The target is a phage P1-related protein from the Parcubacteria group.

Target sequence: MSQKPKWISPIIELTSFNGDAVKYLDHLFSIFKKDFIDKPCKLDGKVIVFDKRLLNGKPEGFWHVTSSLDKRTKQRTPDMRRCERLPWIKGIIENQHDTVVLSWRNDRDGEKRLLLFLESEDFLVVLGEKKTVFILITAIYVDNPAQKAKLLKEYKAKAAPVN

Starting minibinder sequence: MLSPAEFRAMMRARARIIRRLIRRYKAAERAGGDSAASRRRRRSLREDVLQEALRWNLQLSENGRENPALERRYQREIRALL

Backbone model:
Amino acid sequence: MSQKPKWISPIIELTSFNGDAVKYLDHLFSIFKKDFIDKPCKLDGKVIVFDKRLLNGKPEGFWHVTSSLDKRTKQRTPDMRRCERLPWIKGIIENQHDTVVLSWRNDRDGEKRLLLFLESEDFLVVLGEKKTVFILITAIYVDNPAQKAKLLKEYKAKAAPVN
Amino acid sequence: MLSPAEFRAMMRARARIIRRLIRRYKAAERAGGDSAASRRRRRSLREDVLQEALRWNLQLSENGRENPALERRYQREIRALL
């Protein structure tokens, strides 16, 4: 039943770059640039924007979707599962109405968010919803069953039938 | 801030971690299985190896330490996962 959607691209493995982390991250940024800078991705007619402040020559928005907190160093570091799936972010946004993408809204500290969850592949895209734009907040590979159950419970509560 | 001896000790410790993860991944490949759960487990174990390789490669780049034989060994081990 749970097959990958036709629009999902292959993951991008570090092994394709012979383990060269710098070349790998530069390649990922070229994809981010294509998807969110050169021909900006849109959702419901609103352009997707991101934090443009530079860190190590790349926008903070890029790091938000490719990195997570490394518990050993207490610093954000590139996260392999997010990095491998970077191209999926545009795919999920453009196909938000495909039934395989679970879509719901929540509110955090007065900030409206739109969550797009490709549940079969455990990949979540989080957008901030503004009047004229969406903000690319983060992308998460959900590898904790308790976290996944919590997300699905929220989805069921917020996506309940209108009637 | 790390002495050459401390850097070498740290890299040996990381090598032990990566080898253990590779062993787990190879065992799961040998066990095989065509279920979705089996395929997800093999993918997850492979991603654990690659995450450690990424951390290690970035640390080598940041610290500027010269240990090319050890670096080549780990790059070779990662490529062997293909």

All structures here are computer models, and every effect on binding is predicted from them rather than measured.

## Variant 1

In the binder, Glu47 to Tyr, Leu50 to Tyr and Ala53 to Leu give a far poorer predicted binder than the start. All three lie in helix 2. Tyr47 rests against target Met80 and Arg81 but cannot replace the glutamate's salt bridges to Arg81 and Arg85. Tyr50 and Leu53 reach target Gly19, while binder Ser44 loses its hydrogen bonding to target Arg81, suggesting that the added bulk unseats the helix.

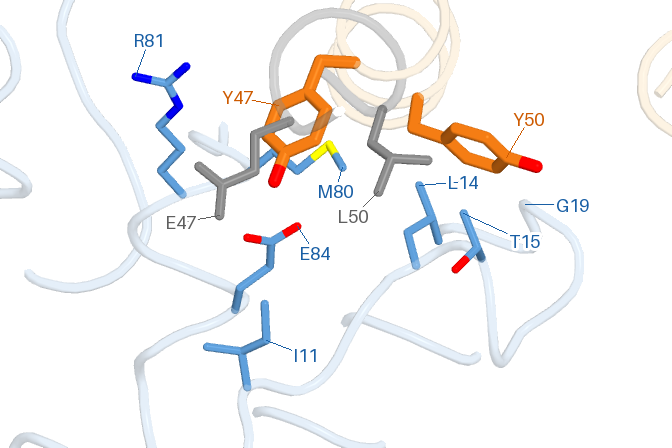
Glu47 to Tyr and Leu50 to Tyr, with old side chains gray, new ones orange, and target residues including Leu14, Met80 and Arg81 blue. Only one of the repeated predictions is pictured each time, with dashes for its possible hydrogen bonds; the text counts only contacts that most of the models share.

## Variant 2

With Ala53 to Tyr and, in helix 3, Gln75 to Thr, the design ranks worse. Tyr53 meets target Gly19, which Gln75 formerly grazed. The salt bridges from binder Arg43 to target Glu13 and from binder Glu47 to target Arg81 disappear, which may outweigh the new packing.

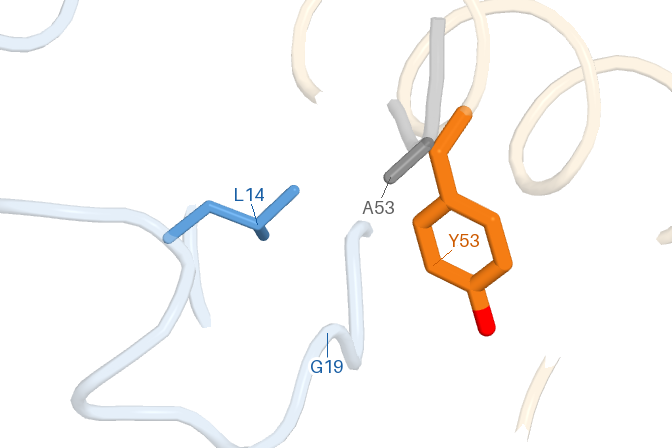
Ala53 to Tyr beside target Leu14 and Gly19.

## Variant 3

Arg46 to Leu and Glu47 to Ser sharply decrease predicted affinity. The original pair forms salt bridges with target Glu13, Arg81 and Arg85. Losing that charge pairing is a plausible cause, but the variant cannot be placed reliably on the target.

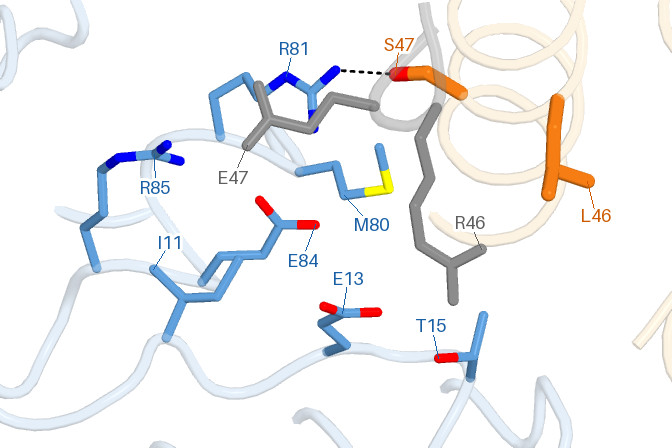
Arg46 to Leu and Glu47 to Ser near target Glu13, Arg81, Glu84 and Arg85.

## Variant 4

Combining Glu52 to Gln, Asn57 to His and Ile78 to Phe is expected to hurt greatly. In the start, Glu52 pairs with target Arg72, Asn57 hydrogen-bonds to the target backbone at Gly19 and Ala21, and Ile78 in helix 3 has no lasting contact. The new binding position is uncertain, so contacts cannot identify a culprit.

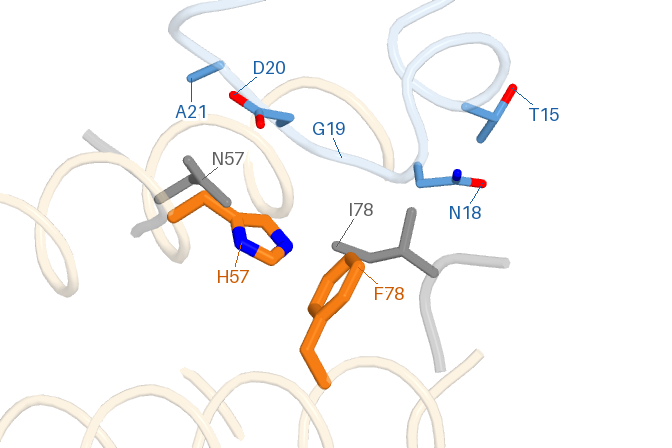
Asn57 to His and Ile78 to Phe, overlaid on the earlier pose near target Asn18, Gly19 and Ala21.

## Variant 5

Asp48 to Glu with Gln51 to Ile ranks far worse, and no dependable complex emerges. Asp48 forms a salt bridge with target Arg81, and Gln51 hydrogen-bonds to the target backbone at Pro78 and Met80. Glutamate keeps the charge at a longer reach, whereas an isoleucine side chain cannot hydrogen-bond; either change could matter.

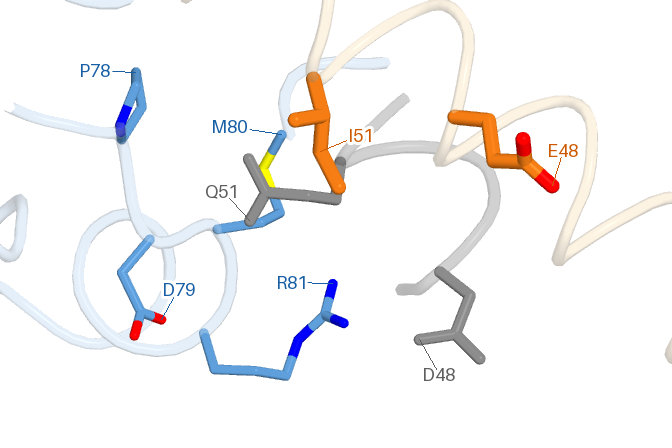
Asp48 to Glu and Gln51 to Ile beside target Pro78, Asp79, Met80 and Arg81.

## Variant 6

Ala53 to Ile and Leu54 to Lys make a much poorer predicted binder. Leu54 occupies a nonpolar patch formed by target Ala21, Pro78 and Met80. Burying a charge there would probably be costly, although the variant's placement is too uncertain to confirm this.

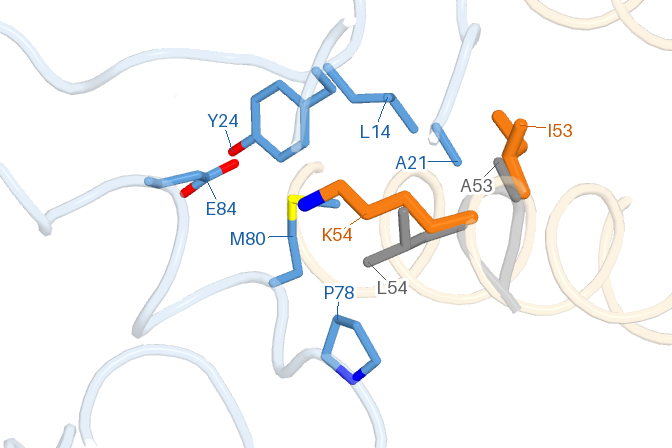
Ala53 to Ile and Leu54 to Lys, overlaid on the earlier pose near target Leu14, Ala21, Pro78 and Met80.

## Variant 7

With Glu47 to Ser, Leu50 to Gln and Ile78 to Phe, predicted affinity increases, and this becomes the running best. Ser47 gives up the glutamate's salt bridges but replaces a like-charge encounter with target Glu84 by a hydrogen bond. Gln50 retains leucine's packing against target Glu13 and Met80, while hydrogen-bonding to Glu13 and the backbone of Leu14 and Thr15.

Phe78 covers target Leu14, Thr15, Asn18 and Gly19, and its helix 3 neighbors Tyr74 and Leu81 join the interface. No mutation can take sole credit. Ser47 and Phe78 each appear in an earlier losing variant, so their company evidently matters.

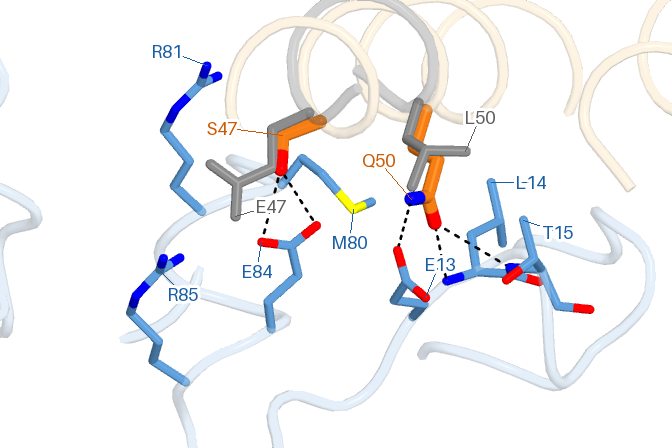
Glu47 to Ser and Leu50 to Gln among target Glu13, Leu14, Thr15, Arg81 and Glu84.

## Variant 8

Glu52 to Leu and Phe78 to Leu rank worse than the new running best. Leu52 forfeits the salt bridge to target Arg72, and Leu78 reaches only Gly19 of the target patch that the ring covers. Both losses may contribute.

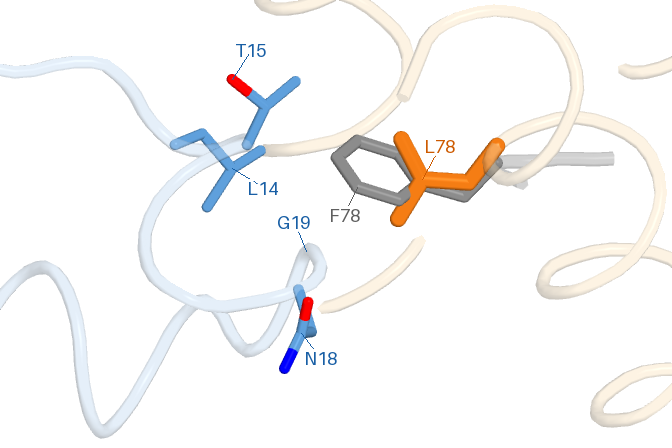
Phe78 to Leu facing target Leu14, Thr15, Asn18 and Gly19.

## Variant 9

Ile17 to Asp, Ser47 to His and Asn57 to Lys are expected to hurt badly. Asp17 in helix 1 gains a salt bridge to target Arg72, and His47 hydrogen-bonds to target Arg81 instead of Glu84. However, Lys57 loses the hydrogen bond to target Ala21, the binder shifts, and its Arg43 leaves target Ile11 and Glu13. The new polar contacts apparently do not repay that disruption.

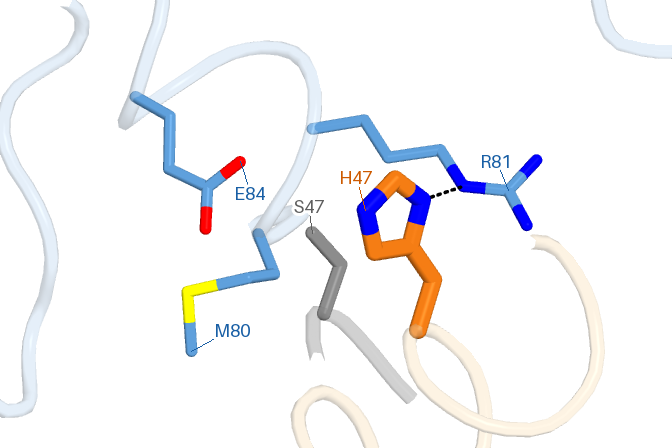
Ser47 to His near target Met80, Arg81 and Glu84.

## Variant 10

After Arg43 to Ile and Leu58 to Asn, predicted affinity decreases steeply. Ile43 loses the arginine's contact with target Ile11 and its salt bridge to Glu13. Asn58 lies against target Thr77 and Pro78 but abandons Ala21 and Leu25, a nonpolar surface that probably suits leucine better.

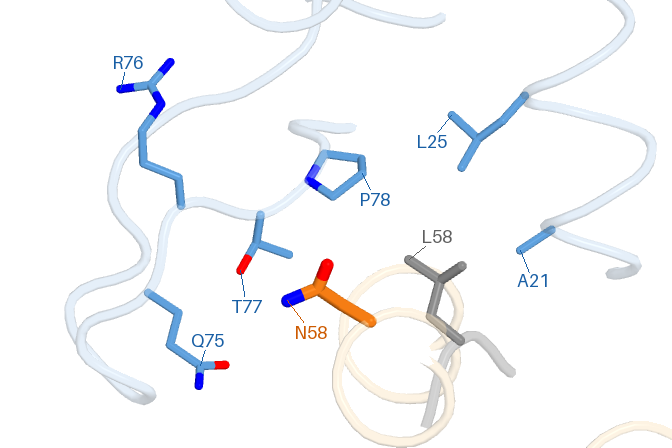
Leu58 to Asn near target Ala21, Leu25, Thr77 and Pro78.

## Variant 11

Arg43 to Asn and Ser47 to Pro yield a far poorer predicted binder. Position 43 again loses its salt bridge to target Glu13. Pro47 still touches target Arg81 but has no hydrogen bond to Glu84. Proline may also distort helix 2, consistent with binder Ser44 losing its hydrogen bonding to target Arg81.

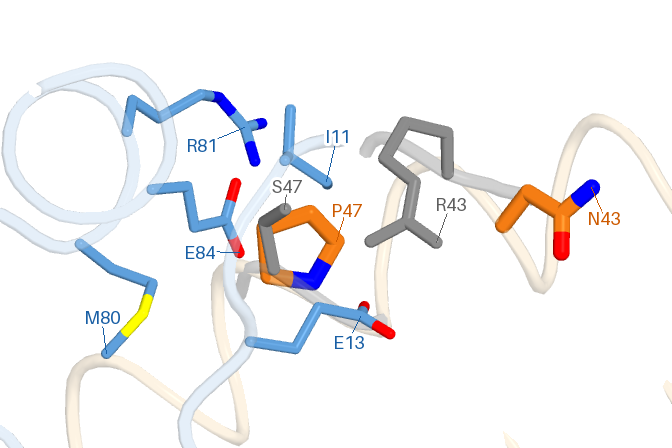
Arg43 to Asn and Ser47 to Pro near target Ile11, Glu13, Arg81 and Glu84.

## Variant 12

The variant carrying Arg46 to Leu and Asp48 to Phe ranks far worse. The respective salt bridges to target Glu13 and Arg81 vanish, neither new side chain finds a stable partner, and the binder moves. Hydrophobic groups seem poor substitutes opposite these charges.

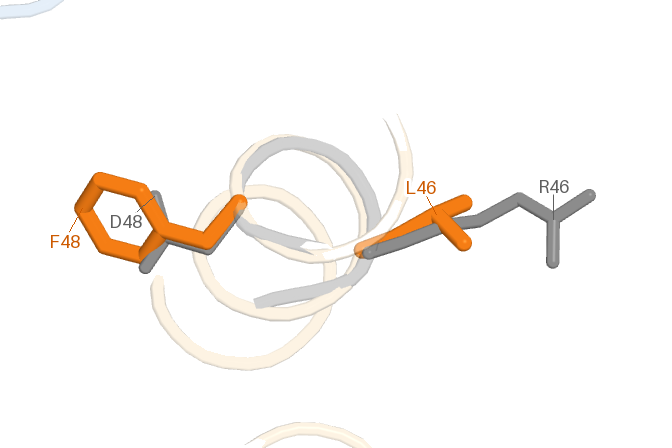
Arg46 to Leu and Asp48 to Phe, with the old binder overlaid on the new pose and no target residue near enough to draw.

## Variant 13

Arg40 to Gln and Leu82 to Met leave predicted affinity about the same, and neither is kept. Gln40 adds a hydrogen bond to target Tyr141, while Met82, at the binder's end, touches target Thr15 as leucine does. An extra hydrogen bond need not improve a design.

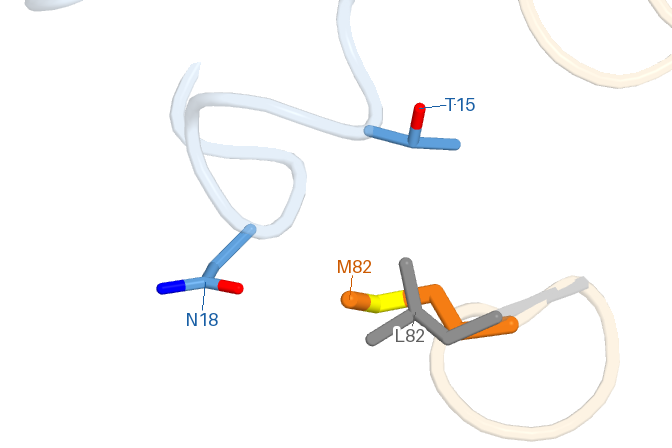
Leu82 to Met beside target Thr15 and Asn18.

## Variant 14

Arg46 to Ile, Leu54 to Tyr and Leu81 to Phe greatly decrease predicted affinity. Ile46 loses target Glu13 and Thr15, and Phe81 also leaves Thr15. Tyr54 keeps target Pro78 but trades Ala21 and Met80 for Leu14 as the binder shifts; its ring may be too large for the leucine's site.

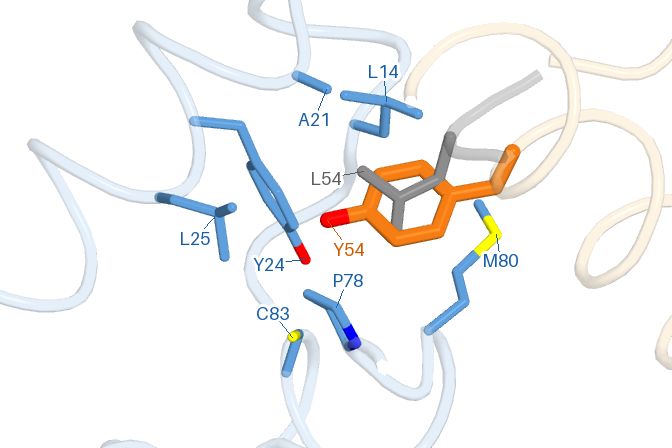
Leu54 to Tyr among target Leu14, Ala21, Pro78 and Met80.

## Variant 15

Together, Ala36 to Ser, Arg40 to Asn and Phe78 to Glu rank far worse. Positions 36 and 40 have no persistent contact before or after, so suspicion falls on Glu78, which only grazes target Gly19. Binder Tyr74 and Leu81 also lose contacts, suggesting that the ring helps seat helix 3.

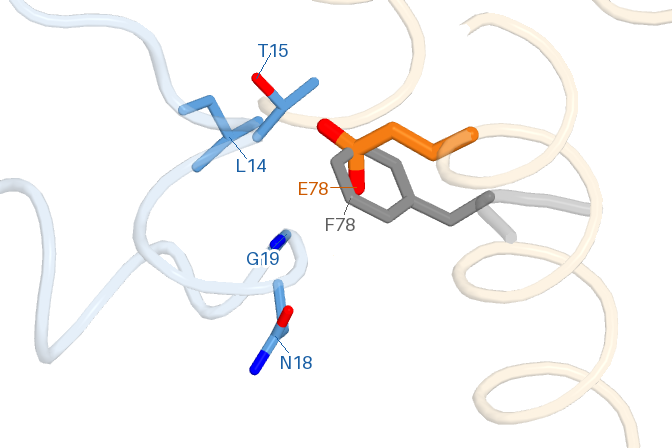
Phe78 to Glu opposite target Leu14, Thr15, Asn18 and Gly19.

## Variant 16

Gln51 to Glu plus Phe78 to Val is expected to hurt severely. Glu51 brings a negative charge close to target Asp79 and loses the hydrogen bond to the backbone of Pro78. Val78 merely brushes target Gly19. Repulsion and lost packing may both be responsible.

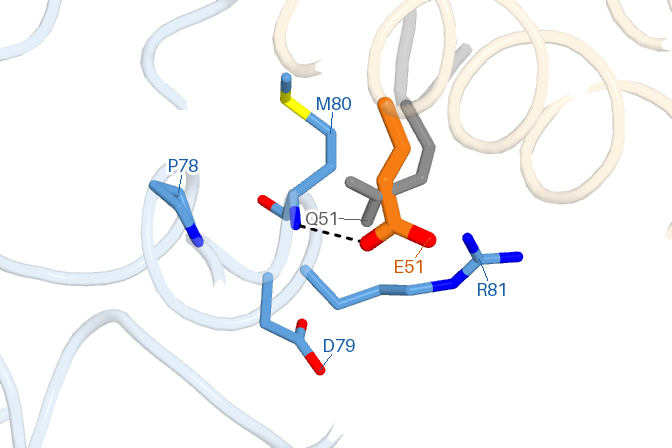
Gln51 to Glu alongside target Pro78, Asp79, Met80 and Arg81.

## Variant 17

Ser47 to Arg and Phe78 to Ile produce a much poorer predicted binder, with no reliable placement. Arginine would put a long, positive side chain near target Arg81, and isoleucine removes the ring that covers target Leu14 and Gly19. Both explanations remain tentative.

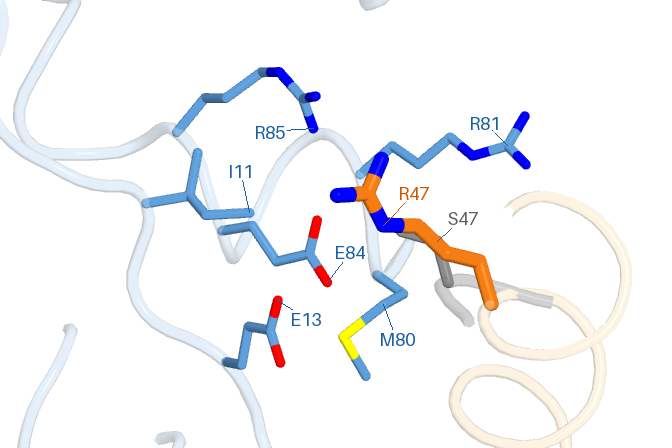
Ser47 to Arg near target Arg81, Glu84 and Arg85.

## Variant 18

Ser44 to His and Asn57 to His give a better predicted binder, and both are kept. His44 preserves the backbone hydrogen bond with target Arg81, lies against Arg81 and Tyr141, and hydrogen-bonds to Tyr141. His57 retains the hydrogen bond to the backbone of target Ala21 and extends its packing to Asp20.

Each ring seems to add surface while still serving a polar role, though their contributions cannot be separated. His57 and Phe78 also occur in variant 4, whose result may therefore reflect Gln52 or the different background.

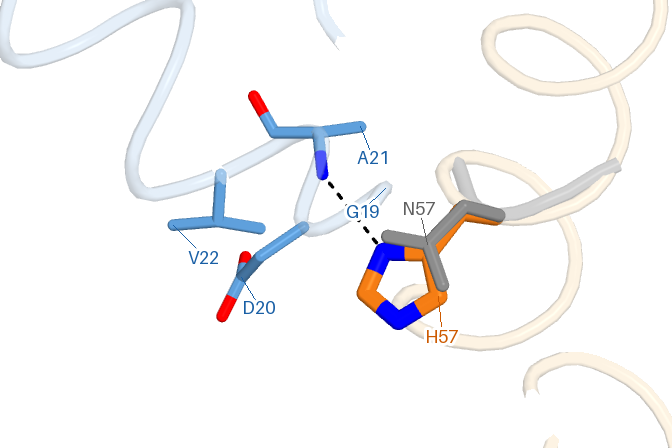
Asn57 to His beside target Gly19, Asp20, Ala21 and Val22.

## The final design

Variant 18 is the overall best and ranks far better than the start, with a confidently modelled interface. It carries Ser44 to His, Glu47 to Ser, Leu50 to Gln, Asn57 to His and Ile78 to Phe.

Final sequence: MLSPAEFRAMMRARARIIRRLIRRYKAAERAGGDSAASRRRRRHLRSDVQQEALRWHLQLSENGRENPALERRYQREFRALL

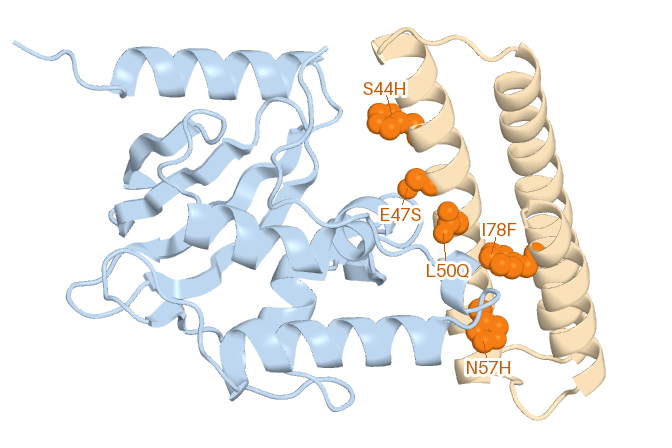
The final complex, with the target pale blue, the binder pale orange and side chains that differ from the start as orange spheres.

## What this target wants

The predictions favor an interface carried by binder helix 2 and supported by helix 3, although every preference is inferred from mutations made in groups.

Along the polar stretch of helix 2, they favor matched charges and hydrogen bonds: Arg46 for target Glu13, Asp48 for target Arg81, and a small Ser47 for target Glu84, when accompanied by Gln50 and Phe78. Neutral amides at binder positions 50 and 51 suit the target's exposed backbone, and histidines at 44 and 57 combine packing with hydrogen bonding. Binder Arg43 seems worth retaining, though it is not among the final contacts.

For packing, they favor leucines at binder positions 54 and 58 against target Ala21 and Pro78, and an aromatic Phe78 across target Leu14, Thr15, Asn18 and Gly19.

They disfavor hydrophobic replacements for the binder's charges at 43, 46 and 48, bulky residues or proline at 47, enlarging Ala53, a negative charge at 51, polar or charged substitutes at 54 and 58, and smaller side chains at 78.